Residue swaps in a nanobody against a TonB family protein

The target is a TonB family protein from Cellvibrionales: MRKLVSCFSSLLMLFSYSVYAREFCEDEVPIKSVPPAYPRIESPVGHSGYVVIEFIIDYKGEVTSPKVVVAVSEPTGRFAEPFAEAAIAALNQWSYEPRQIACESSQKFVFELTE

The starting nanobody binder, numbered sequentially along its chain, is: QVQLQESGGGSVQPGGSLTLSCAASGYTSGRRSIGWFRQAPGKENEGVAAIFPGVDVTTYADSVKGRFTISRDNAKDTVYLRMNSLKPEDTAIYYCASGVNWASGGYSGKYWGQGTQVTVSS

Predicted complex (target, then binder):
């Protein structure tokens, strides 16, 4: 009698955990990608930097819920927000293989101006 | 659900070193961003360092660049903060956090540990 109650409780715990867990993407490669456009901002010096965006690849292979988590601009911070905006605009045009379960992913975008 | 446990705090003399550890547990926790934050008495919480494993990015506050190093041990789901050349102004409670946002001049985390004290004094 007591052992049946214990087994039932353990099964419910495992089921509950599976229902609420969101998977991280493994090594998803986009099937469509475009680079970000370098921002058109007048400046006496070129700026370089990078942006990290966290997002979700949904079951259709589309990018959803993008969130900028790092934005770096050098030699000054002036381009951090423009770089972030350009990176989001590019990422929103990306797509991936459709999948059964949405997964969490992240992407680094590098901005370089060689002149 | 993520659980975070800091360790490695203590007292050292100026110029000394300490290594803090943040043990993270939870489903797929090794893929989540982890950061170190600190709060000195009477001061606001500030970001110290963060690691974003999915994109191999580490970042640091200017006040600790060149002195502190953040790293991760994938096998143990542990993130380390090695602190060298410690100064009295590094005295604070150090917290680890996951789900880190380092952008926009505001540093924040989604889940927090309970903190570990670091004291740098003669």
């Amino acid at each position: 009698m007591r052992k049946l109650v214990s087994c039932f409780s353990s099964l419910l715990m495992l089921f509950s955990y599976s229902v609420y867990a969101r998977e991280f993407c493994e090594d998803e490669v986009p099937i469509k990608s475009v680079p970000p456009a370098y921002p058109r901002i007048e400046s006496p010096v070129g700026h370089s930097g990078y942006v990290v965006i966290e997002f979700i690849i949904d079951y259709k292979g589309e990018v959803t819920s993008p969130k900028v988590v790092v934005a770096v601009s050098e030699p000054t911070g002036r381009f951090a927000e423009p770089f972030a905006e350009a990176a989001i605009a590019a990422l929103n045009q990306w797509s991936y293989e459709p999948r059964q379960i949405a997964c969490e992913s992240s992407q680094k975008f590098v901005f370089e101006l060689t002149e | 659900q993520v659980q975070l446990q800091e360790s490695g705090g203590g007292s050292v003399q100026p110029g000394g070193s300490l290594t803090l550890s943040c043990a993270a547990s939870g489903y797929t926790s090794g893929r989540r961003s982890i950061g170190w934050f600190r709060q000195a008495p009477g001061k606001e919480n500030e970001g110290v360092a963060a690691i974003f494993p999915g994109v191999d990015v580490t970042t640091y506050a200017d006040s600790v660049k060149g002195r502190f190093t953040i790293s991760r041990d994938n096998a143990k789901d542990t993130v380390y903060l090695r602190m060298n050349s410690l100064k009295p102004e590094d005295t604070a409670i150090y917290y680890c956090a996951s789900g880190v946002n380092w952008a926009s001049g505001g540093y924040s985390g989604k889940y927090w540990g309970q903190g570990t004290q670091v004291t740098v004094s003669s």

All structures and binding effects here are computed estimates that only experiments could confirm.

1. What does swapping the binder's Phe52 to Trp do to binding? It is predicted to enhance it. In CDR2, Trp52 keeps the old ring's contacts with target Val69 and Val70 and adds a hydrogen bond to target Glu54. Its larger ring and NH group probably suit this greasy patch bordered by an acid. This variant becomes the parent sequence, on which further swaps are made.

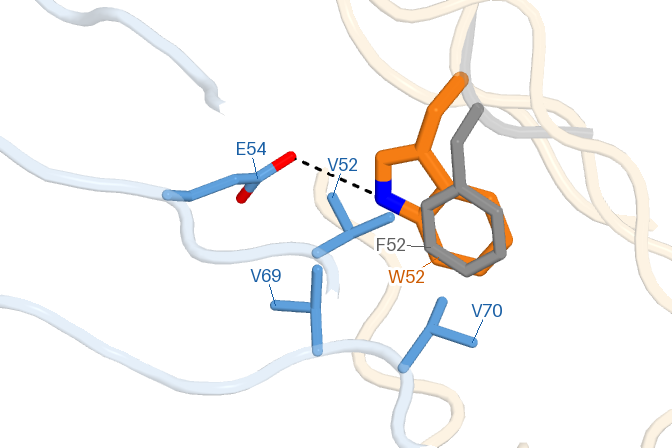
Phe52 to Trp, with the old side chain gray, the new one orange, and target Val52, Glu54, Val69 and Val70 blue. These views use one predicted model apiece and draw its polar contacts as dashes; the description keeps to bonds found in a majority of the models.

2. Would Arg32 to Tyr with Gly54 to Ala disrupt binding? No, predicted binding improves, and both swaps are kept. In CDR1, Tyr32 still rests on target Phe24 but gives up arginine's salt bridge to target Glu104, while Ala54, like glycine, only grazes target Ser106. Binder Arg31 switches from target Asp27 to Glu28, and binder Trp52 loses its hydrogen bond. These contacts do not readily explain the gain.

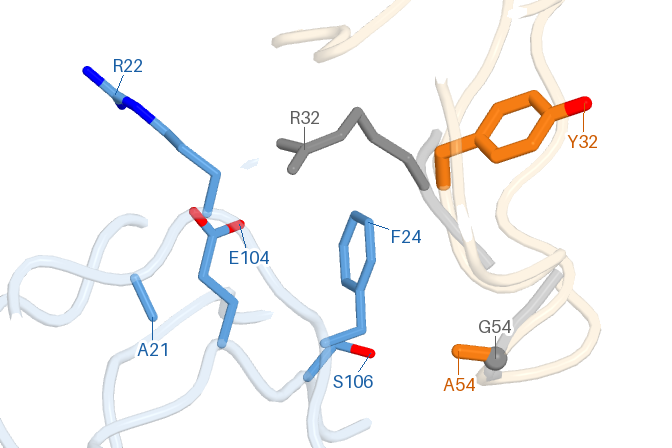
Arg32 to Tyr and Gly54 to Ala, with target Phe24, Glu104 and Ser106.

3. Does Ser33 to Ile with Ala54 to Val affect binding? It seems to: predicted binding weakens sharply, so the parent sequence stays. Ser33 and Ala54 lightly touch target Glu54 and Ser106, respectively, but the variant cannot be placed reliably. Branched side chains may fit poorly here, though neither swap can be singled out.

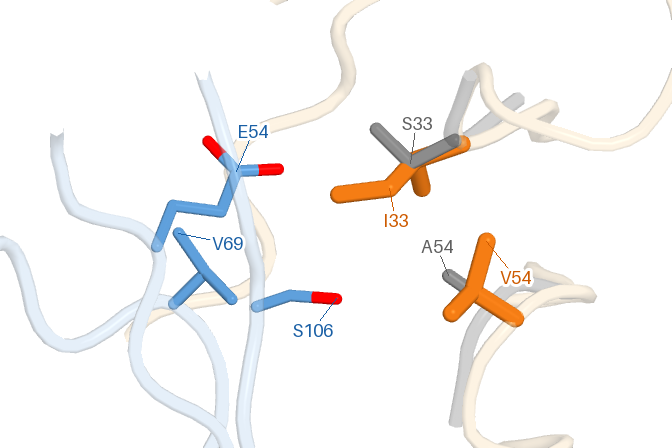
Ser33 to Ile and Ala54 to Val, with target Glu54, Val69 and Ser106.

4. Consider Thr58 to Ser with Lys110 to Gly. Does the pair raise, lower or preserve binding? It greatly lowers predicted binding and is discarded. Position 58 loses a faint contact with target Tyr50, while position 110 has no lasting partner either way. The binder shifts, parting its Arg31 from target Phe24 and Glu28 and its Ala103 from target Val68. A flexible glycine might unsettle CDR3.

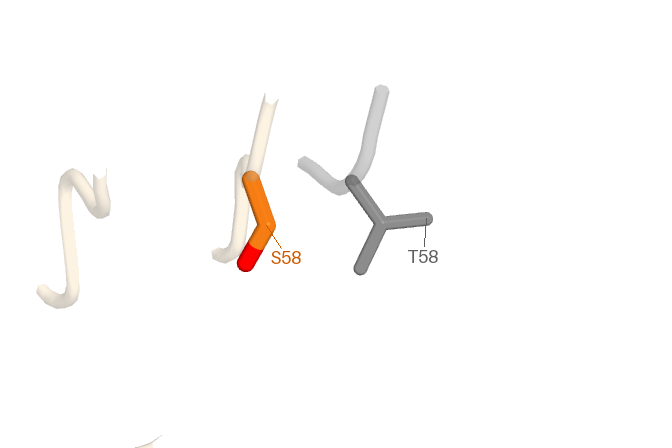
Thr58 to Ser, with no target residue near enough to draw.

5. True or false: Tyr32 to Leu with Ala103 to Ile makes a weaker binder? True, it is predicted to be much weaker, and the parent sequence stands. Leu32 only brushes target Phe24, where tyrosine packs. In CDR3, Ala103 lies against target Val68, Val69 and Val70 and bonds to the Val69 backbone, whereas Ile103 retains only Val68. The extra bulk may displace the loop in this setting.

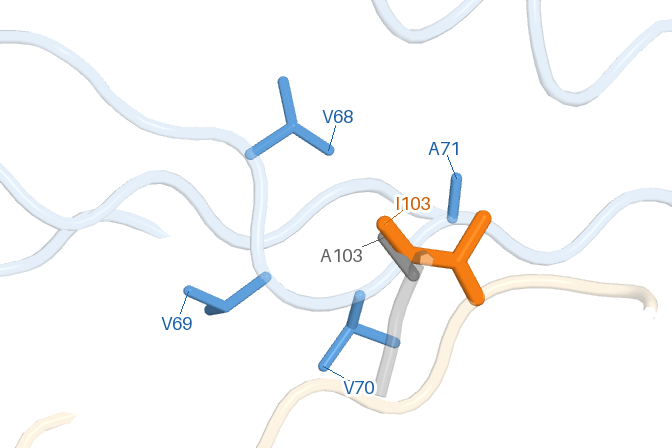
Ala103 to Ile, with target Val68 through Ala71.

6. Is binding increased, decreased or unchanged by Thr28 to Ser with Asn101 to Gln? Decreased, in the prediction, so neither is kept. Ser28 turns a slight contact with target Glu23 into a hydrogen bond. Gln101 stays against target Lys67 and Val69 and adds a bond to the Val68 backbone. However, binder Ala103 loses its Val68 contact and its backbone bond to Val69, which may outweigh the additions.

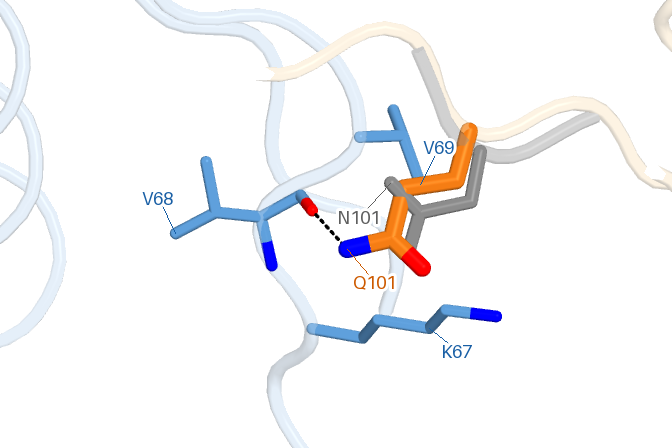
Asn101 to Gln, with target Lys67, Val68 and Val69.

7. What does Asn101 to His with Lys110 to Asp do to binding? It severely impairs modelled binding, and both are dropped. Asp110 comes just within reach of target Arg22. His101, like glutamine, keeps asparagine's contacts and bonds to the backbone of target Val68, while binder Ala103 lets go of target Val68 and Val69. Larger residues at 101 may compete with Ala103 for this strand.

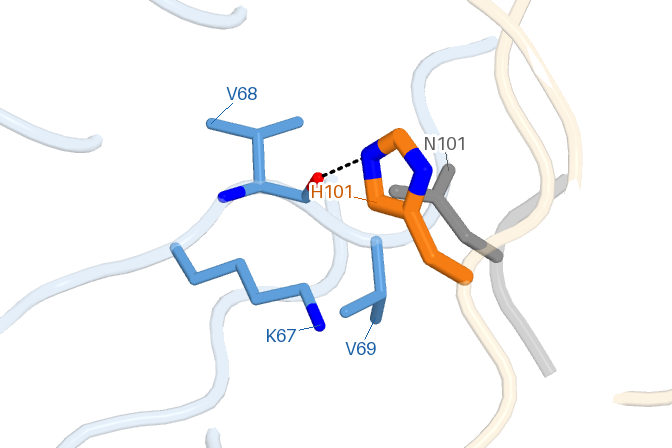
Asn101 to His, with target Lys67, Val68 and Val69.

8. Would Tyr27 to His, Arg31 to Thr and Ala54 to Trp together disrupt binding? Yes, predicted binding falls steeply, and none is retained. Trp54 makes fuller contact with target Ser106, but His27 loses a glancing contact with target Phe24. Short, neutral Thr31 cannot reproduce arginine's packing on Phe24, hydrogen bond to the target's Cys25 backbone or salt bridge to its Glu28, plausibly the main cost.

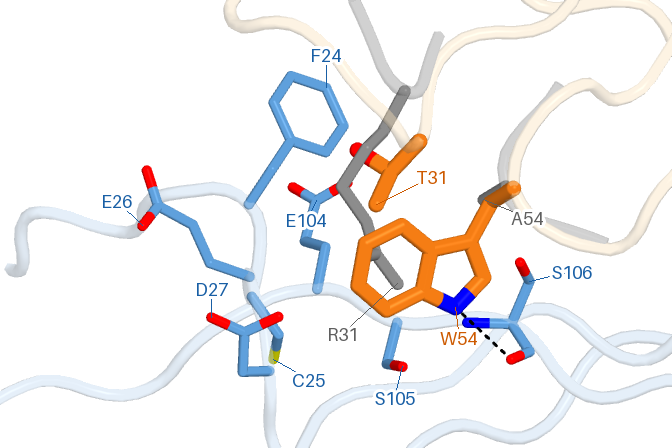
Arg31 to Thr and Ala54 to Trp, with target Phe24, Cys25, Asp27 and Ser106.

9. Does Tyr27 to Ser with Tyr32 to Phe affect binding? It seems to: computed binding weakens, leaving the parent sequence in place. Phe32 sits on target Phe24 as tyrosine does, Ser27 loses a light touch on that ring, and binder Arg31 moves from target Glu28 to Asp27. These small differences offer no clear cause.

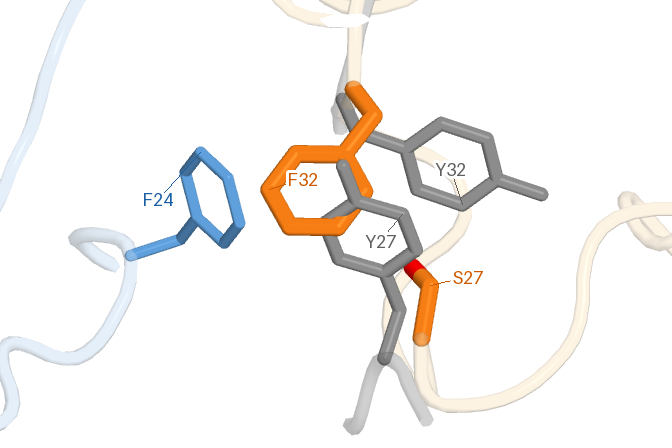
Tyr32 to Phe and Tyr27 to Ser, with target Phe24.

10. Consider Tyr32 to Leu, Gly99 to Arg and Ser104 to Asp. Do they raise, lower or preserve binding? They raise predicted binding, and all enter the parent sequence. Leu32 here maintains the packing on target Phe24, and position 104 still lacks a stable partner. Arg99 forms a salt bridge with target Glu104 where glycine makes no lasting contact. That charge pairing is the likeliest benefit, though it is not tested alone.

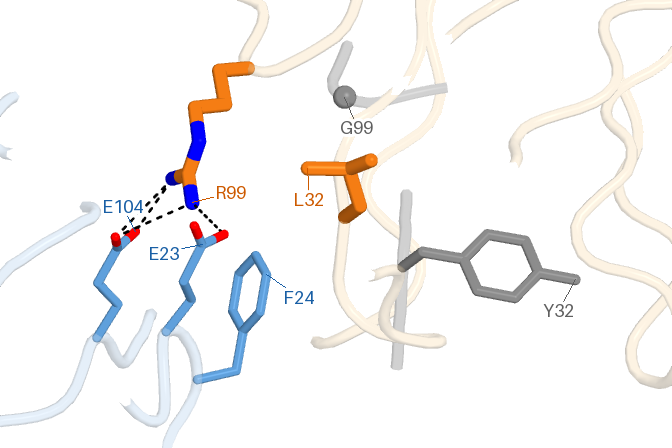
Gly99 to Arg and Tyr32 to Leu, with target Glu23, Phe24 and Glu104.

11. True or false: Thr58 to Leu with Val100 to Asp makes a weaker binder? True, it is expected to be far weaker and is set aside. Thr58 and Val100 only skim target Tyr50 and Val69, respectively, yet the variant has no dependable placement. A charge beside the greasy strand could be costly, but so could the change at 58.

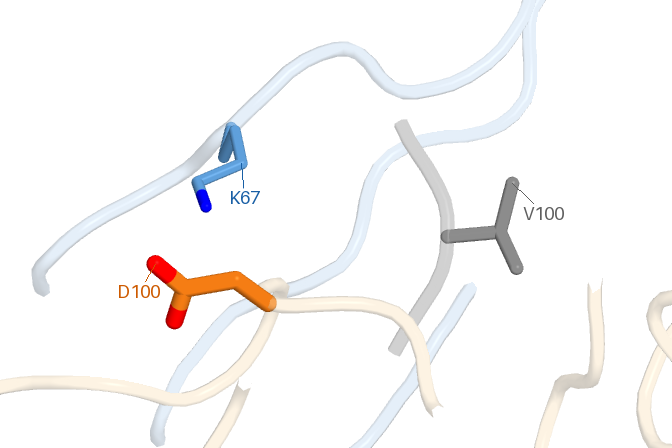
Val100 to Asp, overlaid on the parent sequence's pose, with target Lys67.

12. Is binding increased, decreased or unchanged by Trp102 to Tyr with Ala103 to Ile? Increased, by prediction, and both carry forward. Tyr102 keeps the backbone hydrogen bond to target Val69, adds one to Ala71 and leans on Val72. Ile103 gives up alanine's backbone bond but extends its packing along target Val68 through Ala71. Binder Asp104 now pairs backbones with target Ala71, and binder Arg99 also reaches target Glu54. Given variant 5, isoleucine's fit seems to depend on its neighbors, perhaps the smaller ring at 102.

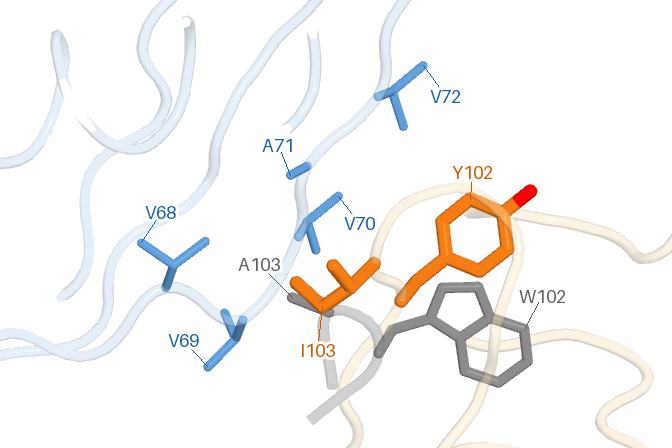
Ala103 to Ile and Trp102 to Tyr, with target Val68 through Val72.

13. What does Leu32 to Gly with Trp52 to Met do to binding? It strongly impairs predicted binding, so the parent sequence stays. Met52 touches target Val69 as well as Val70, where Trp52 now rests, but Gly32 has no side chain to cover target Phe24. Losing that hydrophobic cover, the broad ring at 52, or both may explain the drop.

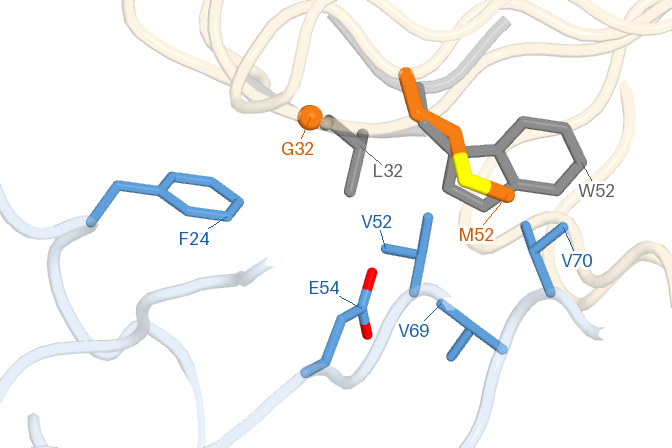
Trp52 to Met and Leu32 to Gly, with target Phe24, Val69 and Val70.

14. Would Val55 to Ala disrupt binding? Yes, modelled binding weakens, and valine stays. Binder Val55 nestles among target Val52, Ser106, Gln107 and Lys108, while alanine reaches only Lys108. Binder Ala54 picks up Ser106 and Gln107, apparently without replacing the fit of valine's branched side chain.

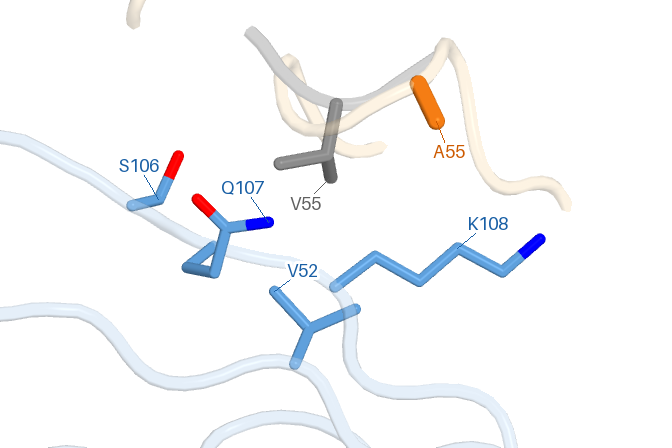
Val55 to Ala, with target Val52, Ser106, Gln107 and Lys108.

15. Does Val100 to Asp alone affect binding? It seems to: predicted binding weakens drastically, and the swap is rejected. Valine's marginal contact with target Val69 gives way to a complex that cannot be modelled reliably. This swap could therefore account for variant 11, perhaps because a nonpolar side chain here supports the shape of CDR3.

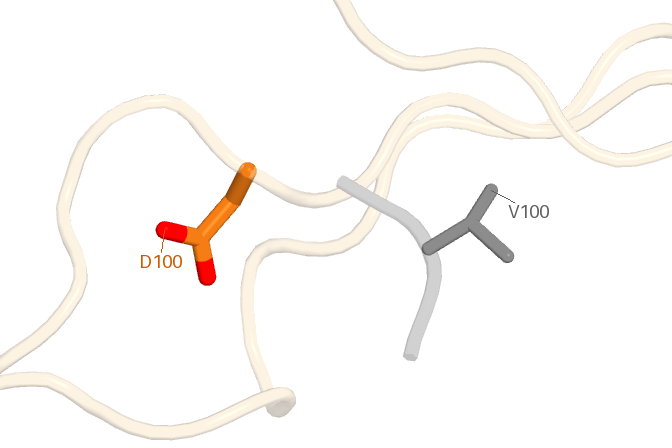
Val100 to Asp, overlaid on the parent sequence's pose, with no target residue near enough to draw.

16. Consider Leu32 to Arg, Arg99 to Gly and Asp104 to Ser. Do they raise, lower or preserve binding? They lower computed binding and are not kept. Arg32 still lies on target Phe24, but Gly99 forfeits the salt bridges to target Glu54 and Glu104. Ser104 keeps the backbone bond to target Ala71 while losing Gly77 and Ala80. The CDR3 losses are the more likely cause.

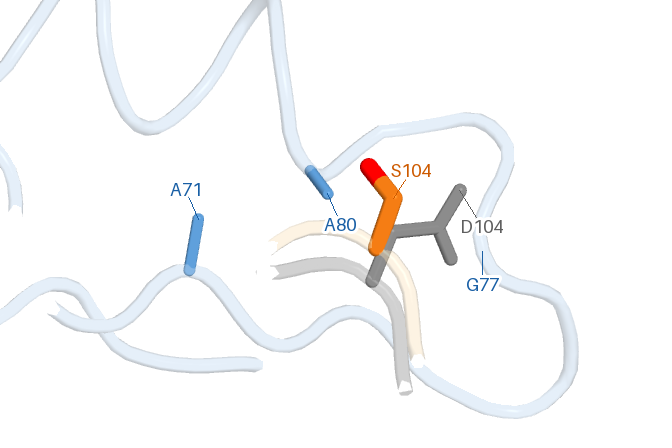
Asp104 to Ser, with target Ala71, Gly77 and Ala80.

17. True or false: Tyr27 to Glu with Thr58 to Ser makes a weaker binder? False; predicted binding barely shifts, and the parent sequence is retained. Position 27 trades packing on target Glu23 for a faint contact with Phe24, while 58 still grazes target Tyr50. Both seem peripheral, which points toward Lys110 to Gly as the trouble in variant 4, although the background differs.

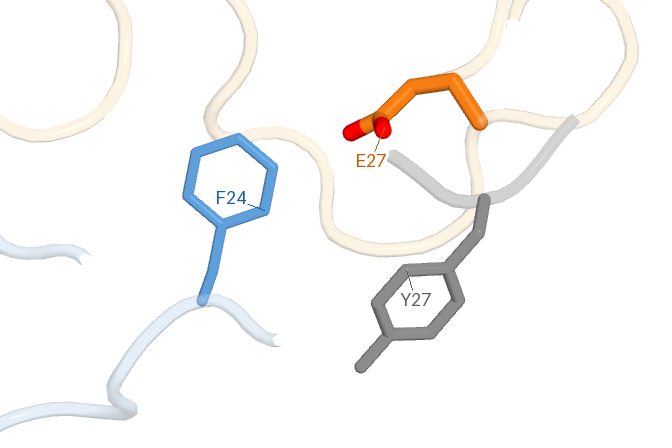
Tyr27 to Glu, with the old binder overlaid on the new pose beside target Phe24.

18. Is binding increased, decreased or unchanged by Arg31 to His with Arg99 to Met? Decreased, as modelled, so both arginines stay. His31 holds on to target Phe24 but loses the Cys25 backbone bond and Asp27 salt bridge. Neutral Met99 engages neither target Glu54 nor Glu104. These acidic sites appear to reward reach combined with positive charge.

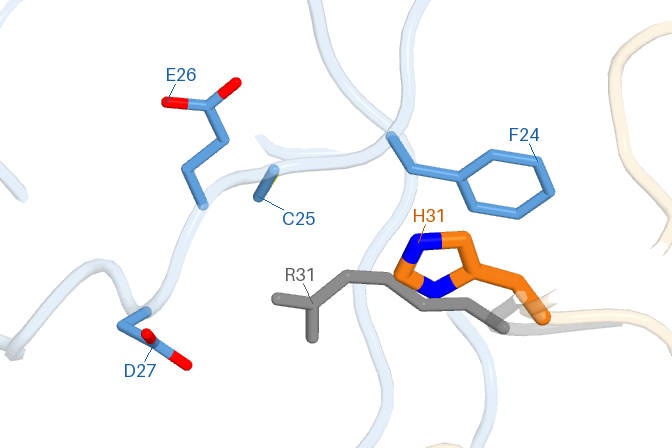
Arg31 to His, with target Phe24 through Asp27.

The best design is variant 12, predicted to bind far better than the starting nanobody: QVQLQESGGGSVQPGGSLTLSCAASGYTSGRLSIGWFRQAPGKENEGVAAIWPAVDVTTYADSVKGRFTISRDNAKDTVYLRMNSLKPEDTAIYYCASRVNYIDGGYSGKYWGQGTQVTVSS

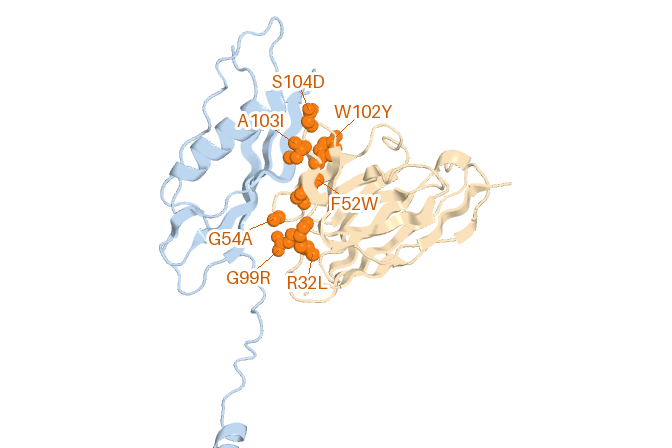
The final complex, with the target pale blue, the binder pale orange and side chains that differ from the start as orange spheres.

The predictions favor a CDR3 whose backbone pairs with the target strand at Val69 and Ala71, with binder Tyr102 and Ile103 covering its nonpolar side chains and Asp104 meeting target Gly77 and Ala80. They also favor hydrophobic packing from binder Leu32 on target Phe24, Trp52 on target Val70, and Val55 and Val57 around target Lys108. Long, positive side chains suit binder positions 31, facing target Asp27, and 99, facing target Glu54 and Glu104.

In the binder, the predictions argue against aspartate at 100 and alanine at 55. Less certainly, since these swaps come in combinations, they disfavor more bulk at 33, 54 or 101, glycine at 32 or 110, and removing the arginines at 31 and 99.